The starting design is a 63-residue minibinder of three helices, lying against an ester cyclase from Pseudomonadota with its first helix making most of the contact.

Target sequence: MLAPSWEDIPLAPGQAAGPEGIKPIIRMLAQAFPDVQIVVHDMIQELGRIAARAEISGTHLCEIFGIAPTGKKVSFRLHEFHVLEDGRLITTWHMEDWFGLFLQLGQFPPQA

Starting sequence: QSLEAKPPALIIIIYSKIAALANGKNLKEVDRLAKELQELIQNGASDEEIEEAADKLEDAVFD

Predicted starting complex, target first:
Amino acid sequence: MLAPSWEDIPLAPGQAAGPEGIKPIIRMLAQAFPDVQIVVHDMIQELGRIAARAEISGTHLCEIFGIAPTGKKVSFRLHEFHVLEDGRLITTWHMEDWFGLFLQLGQFPPQA
Amino acid sequence: QSLEAKPPALIIIIYSKIAALANGKNLKEVDRLAKELQELIQNGASDEEIEEAADKLEDAVFD
């Protein structure tokens, strides 16, 4: 699915380039949310490009981002733009609603 | 190396519908297989069950 030259944009701090680099990120998600679910709700395609509207959900059962497990069931949006070549992804621009996740985990906003 | 089957399977789930759309594959079948794999993960299925379902999904995207 991912080309060897696949670019994940942006890279998280410490994320290695390419298909090997995403594996630790996914491992972290699967550890923190053992019941993680990723759903692609909608896609728009034009000539080797795909925009995707997706959602990540799960129950926060292990530490992630320095946040101790809260036991909360969370859901947050993932919007992506992909470039494909020869049936494989060569670029992904991604945006996760991390702010929405942190709100659900009680990390933000600051006390009033 | 003793890796859980979940992380590789999640990578396949994330990108399978996108690759299937680009490759002109049966999106309904790919979506069905992705949902089956998702359910196995959510229900704490064995690594063998997850790997087998992930292989099926990957085959549907490229075959």
């Amino acid at each position: 699915m991912l080309a060897p030259s696949w670019e994940d944009i942006p890279l998280a701090p410490g994320q290695a380039a390419g298909p090997e680099g995403i594996k630790p990120i996914i491992r972290m998600l699967a550890q923190a949310f053992p019941d993680v679910q990723i759903v692609v709700h909608d896609m728009i395609q034009e000539l080797g490009r795909i925009a995707a509207r997706a959602e990540i959900s799960g129950t926060h059962l292990c530490e992630i981002f320095g946040i101790a497990p809260t036991g909360k069931k969370v859901s947050f949006r993932l919007h992506e733009f992909h470039v494909l070549e020869d049936g494989r992804l060569i670029t992904t621009w991604h945006m996760e609603d991390w702010f929405g996740l942190f709100l659900q985990l009680g990390q933000f906003p600051p006390q009033a | 190396q003793s890796l859980e089957a979940k992380p590789p399977a999640l990578i396949i789930i994330i990108y399978s519908k996108i690759a299937a759309l680009a490759n002109g594959k049966n999106l309904k079948e790919v979506d069905r297989l992705a949902k089956e794999l998702q359910e196995l993960i959510q229900n704490g299925a064995s690594d063998e069950e997850i790997e087998e379902a992930a292989d099926k999904l990957e085959d549907a995207v490229f075959d």

The binder's Leu10, Ile11, Ile14, Tyr15 and Ile18 cover a largely hydrophobic stretch of the target, including Ile26, Ile38, Ile50 and Leu89. Its second helix adds polar contacts, and its third rests on the target's Met1. All structures and changes in binding described here are predicted, not measured.

The first design is P7V+L21F. The binder's Pro7 rests on the target's Arg27, and Leu21 on the target's Met43, Gln45 and Ile50. With both replacements, predicted binding improves greatly. Val7 also reaches the target's Lys23 and Ile26, while Phe21 adds Ile44 and a backbone hydrogen bond to Gln45. Fuller packing at either site could be responsible. This becomes the parent sequence, the best so far and the base for further replacements.

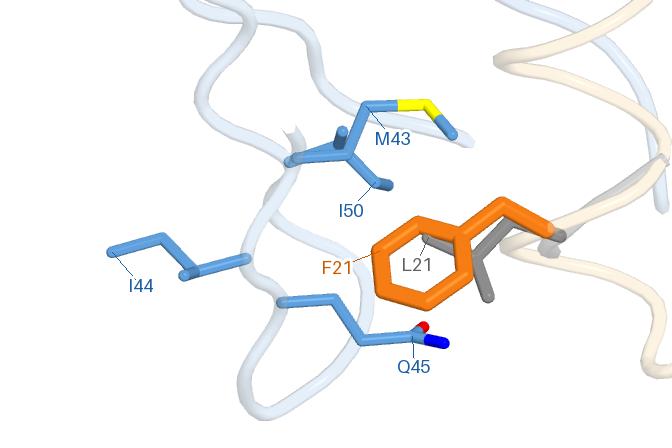
L21F beside the target's Met43, Ile44, Gln45 and Ile50, with the old side chain gray, the new one orange and target residues blue. Only one of the repeated predictions is pictured each time, with dashes for its possible hydrogen bonds; the discussion ignores those that don't recur across predictions.

I12L+F21H changes Ile12, which touches the target's Met1, and the newly placed Phe21. The prediction is a probable impairment. Leu12 keeps its contact, but His21 loses the target's Ile44 and the hydrogen bond. A polar ring may suit this greasy patch poorly.

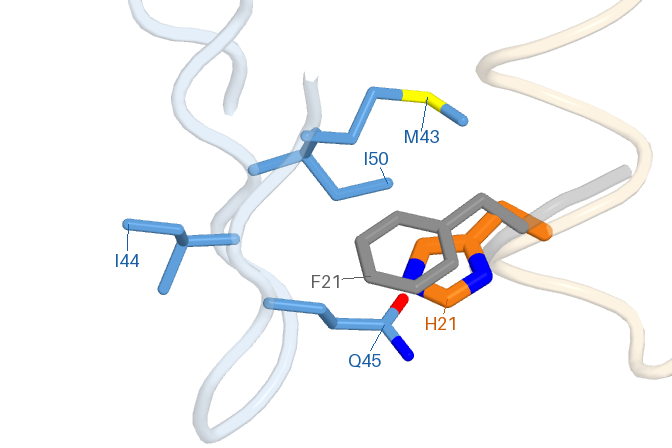
F21H with the target's Met43, Ile44, Gln45 and Ile50.

L3E replaces a leucine that now lies against the target's Arg27, Ala30 and Gln31. The predicted outcome is a gain in binding. Glu3 forms a salt bridge with Arg27 and a hydrogen bond to Gln31, so a carboxylate seems the better match for these polar neighbors. L3E joins the parent sequence.

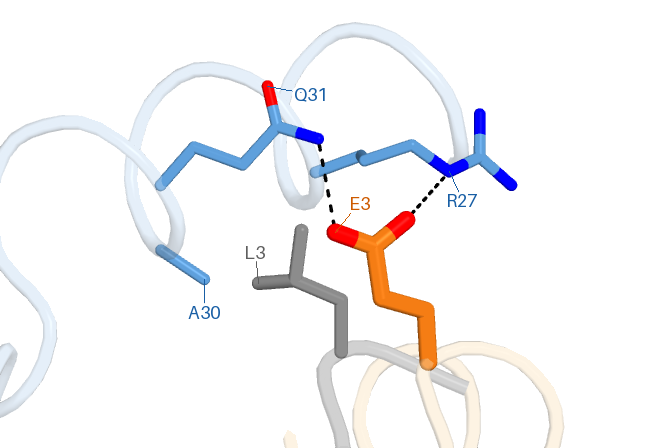
L3E with the target's Arg27, Ala30 and Gln31.

Next comes K6V+Y15M+A19M+A22W. On the target, Lys6 grazes Ala30 and Pro34; Tyr15 contacts Leu2, Trp6, His82 and Leu89; Ala19 meets Met1; and Ala22 meets Ile50 and Leu84. The combination makes modelled binding much weaker. Val6 has no lasting contact and Met15 loses the target's Trp6 and His82, although Met19 and Trp22 find new partners. Lost aromatic packing or crowding could each contribute.

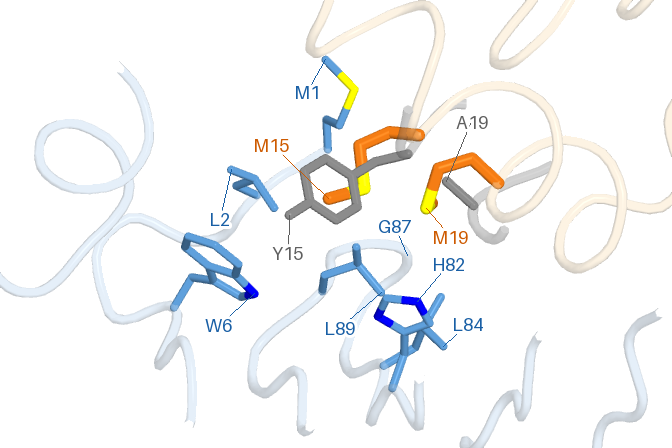
Y15M and A19M among the target's Met1, Leu2, Trp6, His82, Leu84 and Leu89.

In I12M+S16I+Q38L+Q42P, the binder's Ile12 and Ser16 start out on the target's Met1, while Gln38 and Gln42 hydrogen-bond to the target backbone at Val36 and Asp35. We'd expect binding far weaker than the parent sequence's. The Met1 contacts survive, but both hydrogen bonds go. Leucine and proline cannot supply them, and proline may also distort the second helix.

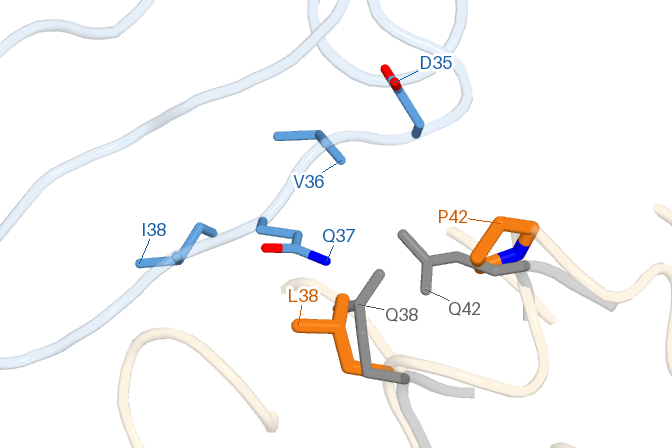
Q38L and Q42P beside the target's Asp35, Val36, Gln37 and Ile38.

A22S+N23Y+V61Y+F62P alters two regions. Ala22 touches the target's Ile50 and Leu84, and Asn23 hydrogen-bonds to its Gly87 backbone; Val61 and Phe62 share the target's Met1, with Phe62 also on Arg88. This design is predicted to bind far less tightly than the parent sequence. It cannot be placed reliably on the target, so there are no contacts to interpret.

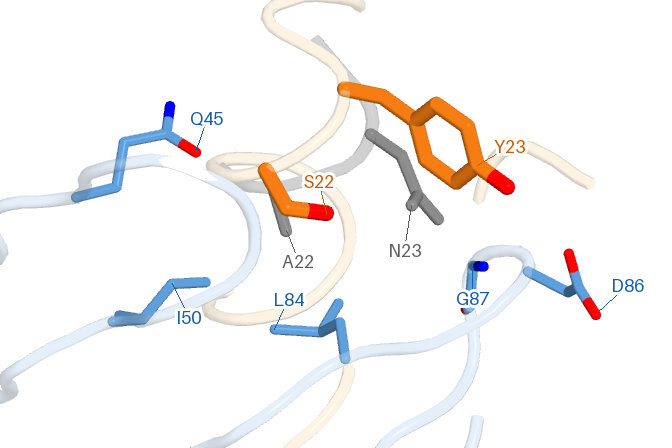
The A22S and N23Y positions near the target's Ile50, Leu84 and Gly87.

V7Y replaces the valine nestled among the target's Lys23, Ile26 and Arg27. When it enters the parent sequence, predicted binding is greatly weakened. Tyr7 retains only Arg27, and the binder's Glu3 loses its hydrogen bond. The ring is probably too large for this spot.

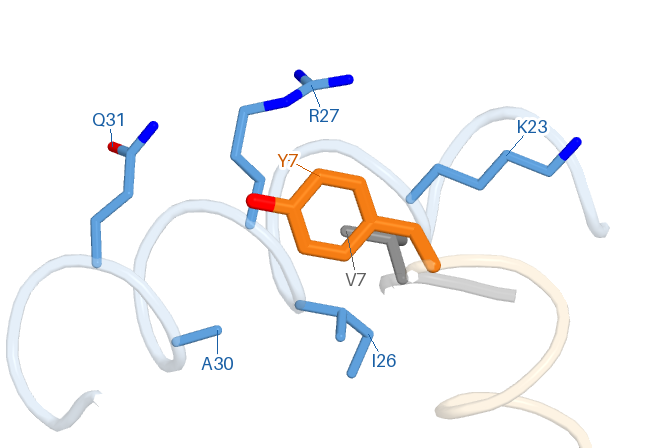
V7Y against the target's Lys23, Ile26 and Arg27.

F21L restores the original residue where phenylalanine spans the target's Met43, Ile44, Gln45 and Ile50. For predicted binding, this is probably a wash. Leu21 gives up Ile44 and the backbone hydrogen bond but covers the rest, which apparently suffices. That hints that P7V supplied much of the first design's gain. Phe21 stays.

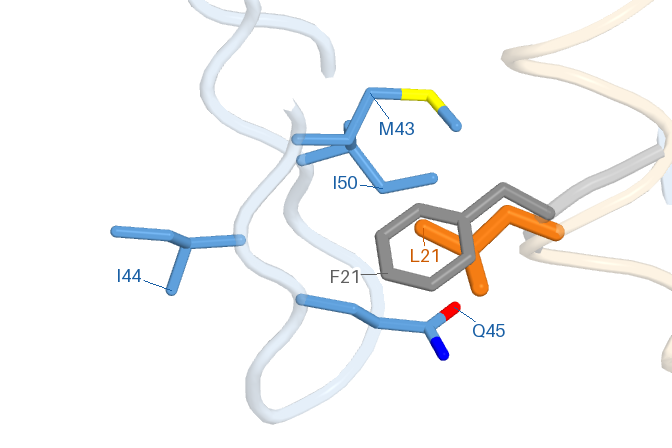
F21L with the target's Met43, Ile44, Gln45 and Ile50.

N23T changes the asparagine bonded to the backbone of the target's Gly87. The computed outcome is a large loss of binding. Thr23 only brushes the target's Leu84 and Gly87, and the distant Glu3 loses its salt bridge. The shorter, branched side chain may both miss the hydrogen bond and shift how the helix sits.

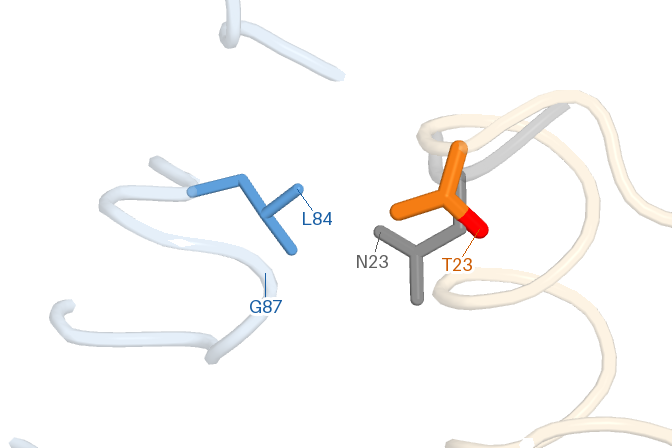
N23T near the target's Leu84 and Gly87.

F21G removes the side chain covering the target's Met43, Ile44, Gln45 and Ile50. It makes predicted binding much weaker. The backbone hydrogen bond to Gln45 remains, but the packing vanishes. Alongside the leucine result, this suggests that hydrophobic bulk matters more than that bond, though glycine may also loosen the helix.

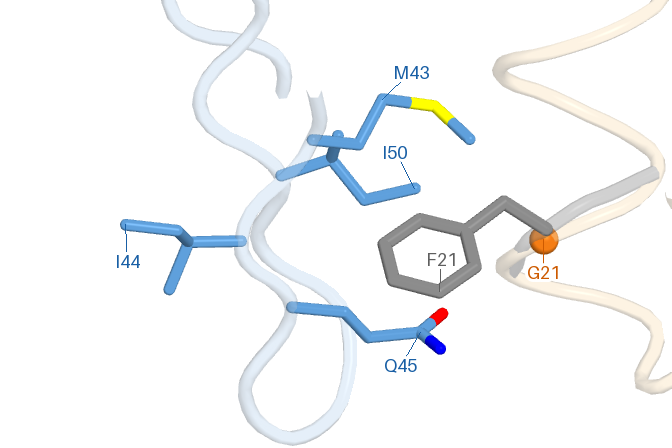
F21G with the target's Met43, Ile44, Gln45 and Ile50.

F62I replaces a third-helix ring lying on the target's Met1 and Arg88. We'd expect binding on par with the parent sequence's. Ile62 hardly reaches either residue, so these contacts probably contribute little. The replacement is not kept.

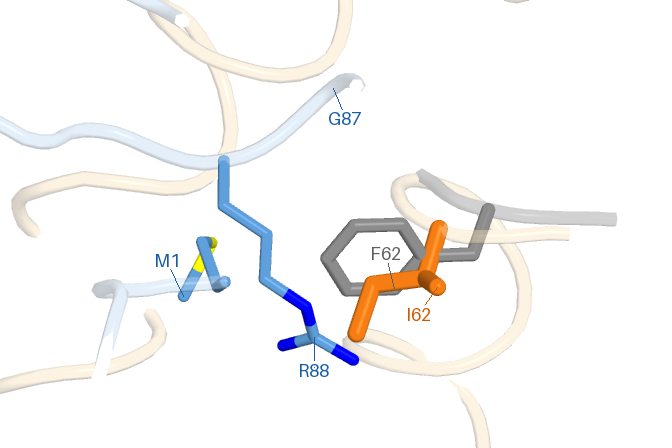
F62I near the target's Met1, Gly87 and Arg88.

F21V+A22I changes Phe21, on the target's Met43 to Gln45 and Ile50, and Ala22, on its Ile50 and Leu84. This design is expected to bind far less tightly. Val21 keeps only the target's Met43 and Gln45, while Ile22 adds Gly87. Valine may be too short, and adjacent beta-branched residues may strain the helix.

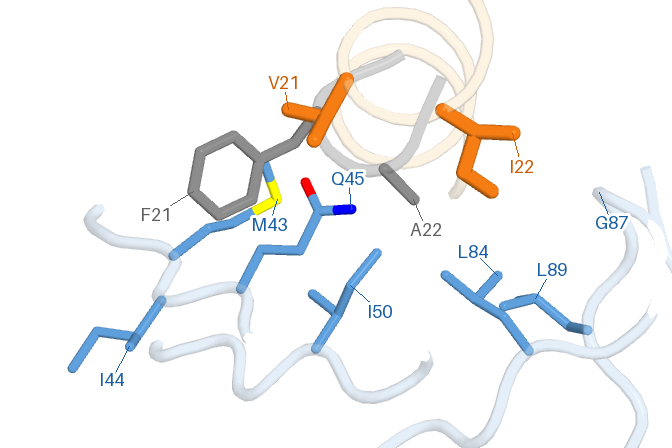
F21V and A22I among the target's Met43, Gln45, Ile50, Leu84 and Gly87.

F21H+Q38K pairs a change on the target's Met43 and Ile50 patch with one at the binder's Gln38, which bonds to the target's Val36 backbone. With these replacements, modelled binding is weakened. His21 again loses the target's Ile44, and Lys38 touches Gln37 without the hydrogen bond. Both His21 designs decline, making histidine a suspect, although neither isolates it.

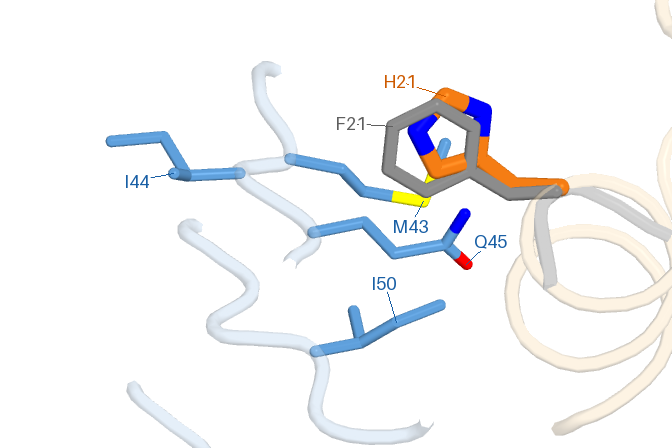
F21H, from the F21H+Q38K design, with the target's Met43, Ile44, Gln45 and Ile50.

V7I lengthens the side chain between the target's Lys23, Ile26 and Arg27. The prediction is a probable wash. Ile7 keeps the same partners, so there seems to be room for an extra carbon but no reward for it. Val7 stays.

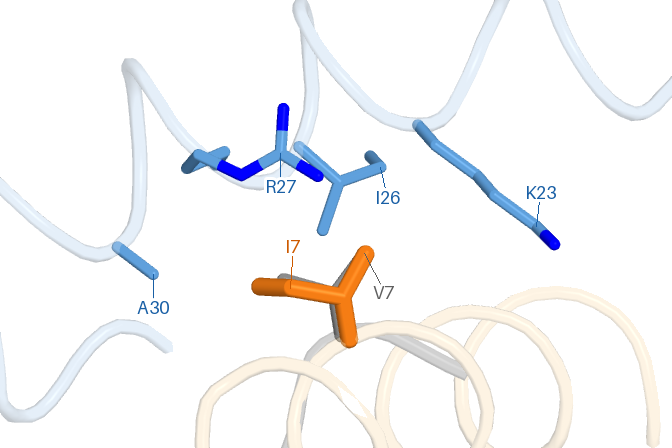
V7I against the target's Lys23, Ile26 and Arg27.

A22M replaces the alanine facing the target's Ile50 and Leu84. The predicted outcome is a large loss of binding. Met22 keeps both and adds the target's Gln45, Gly48 and Arg49, so the contacts alone do not explain the result. Pushing a side chain toward Gln45 may be unfavorable.

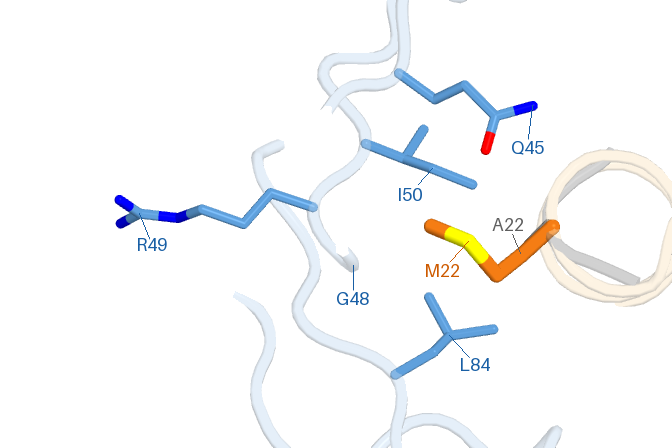
A22M among the target's Gln45, Gly48, Arg49, Ile50 and Leu84.

E3D+I14N changes Glu3, paired with the target's Arg27 and Gln31, and Ile14, on the target's Ile38. Together they make no real difference to predicted binding. Asp3 keeps the salt bridge but not the Gln31 bond, and Asn14 still meets Ile38. Preserving the charge may be enough at position 3. Neither replacement is kept.

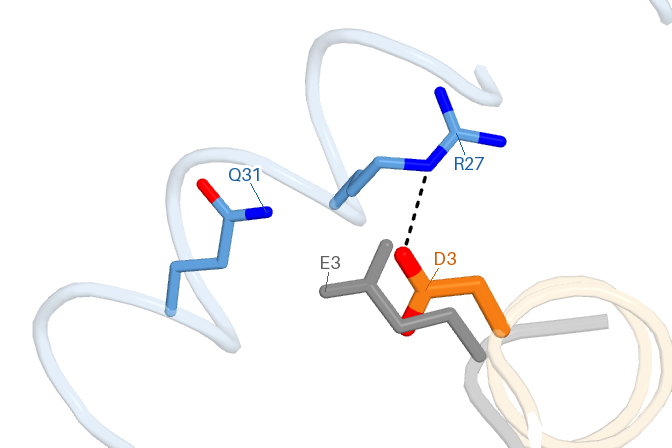
E3D with the target's Arg27 and Gln31.

V7T puts a hydroxyl into the site lined by the target's Lys23, Ile26 and Arg27. We'd expect binding about equal to the parent sequence's. Thr7 keeps those contacts, although the binder's Glu3 loses its salt bridge and hydrogen bond. Threonine resembles valine in outline, suggesting that shape matters more than polarity here. The parent sequence is unchanged.

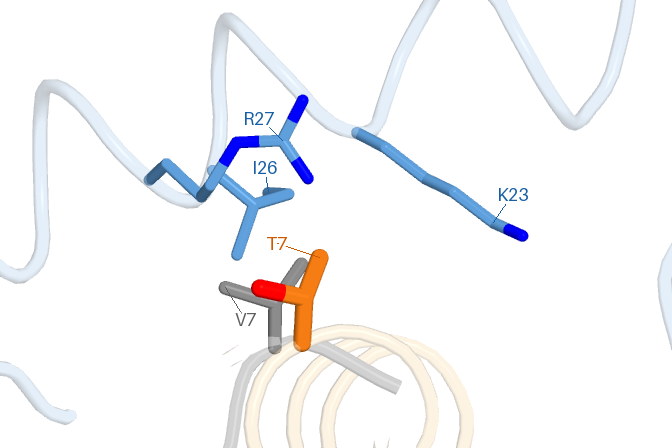
V7T against the target's Lys23, Ile26 and Arg27.

In P8D+I12T+K17Q+A22Y, Pro8 has no lasting target contact to begin with. Ile12 touches the target's Met1, Lys17 its Met43 and Val40 (with a hydrogen bond to the latter's backbone), and Ala22 its Ile50 and Leu84. This design is predicted to bind more tightly than the parent sequence. Asp8 forms a salt bridge with the target's Lys23, Thr12 only grazes Met1, and Gln17 keeps just its Val40 packing. Tyr22 lies on the target's Gly48, Leu84 and Gly87, avoiding the Gln45 contact that methionine and tryptophan make, while the binder's Asn23 lets go of Gly87. The new charge pair and the ring are both plausible contributors, but neither is tested alone. All four replacements are kept.

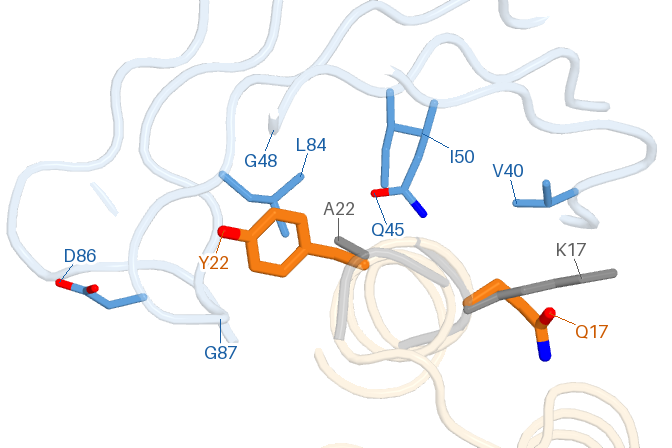
A22Y and K17Q with the target's Val40, Gly48, Ile50, Leu84 and Gly87.

The best design overall thus carries L3E+P7V+P8D+I12T+K17Q+L21F+A22Y. It has a confidently modelled interface and is predicted to bind far better than the starting design.

Final sequence: QSEEAKVDALITIIYSQIAAFYNGKNLKEVDRLAKELQELIQNGASDEEIEEAADKLEDAVFD

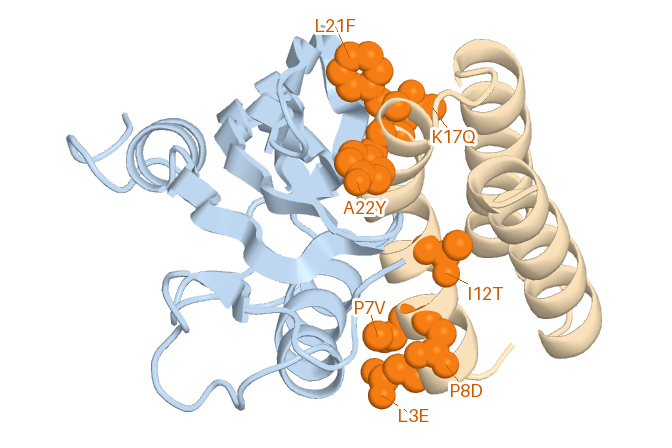
The whole final complex, with the target pale blue, the binder pale orange and side chains that differ from the start as orange spheres.

For this target, the predictions favor a helix with a hydrophobic middle and an acidic beginning. The binder's Ile11, Tyr15 and Ile18 cover the central surface, though their individual worth is untested. Position 21 needs a sizable hydrophobic side chain, Phe or Leu, over the target's Met43 and Ile50; Gly is strongly disfavored, and designs with His or Val fare poorly. Position 7 wants a compact branched residue (Val, Ile or Thr) rather than Tyr. An acid at position 3 suits the target's Arg27, and one at position 8 may help by pairing with its Lys23.

Positions 22 and 23 are sensitive: avoid Met at 22 and Thr at 23, and treat Tyr22 as supported only alongside its companion replacements. Asn23 is worth retaining even though its hydrogen bond is absent from the best design. Keeping the binder's Gln38 and Gln42 is prudent, while position 62 tolerates Ile in place of Phe.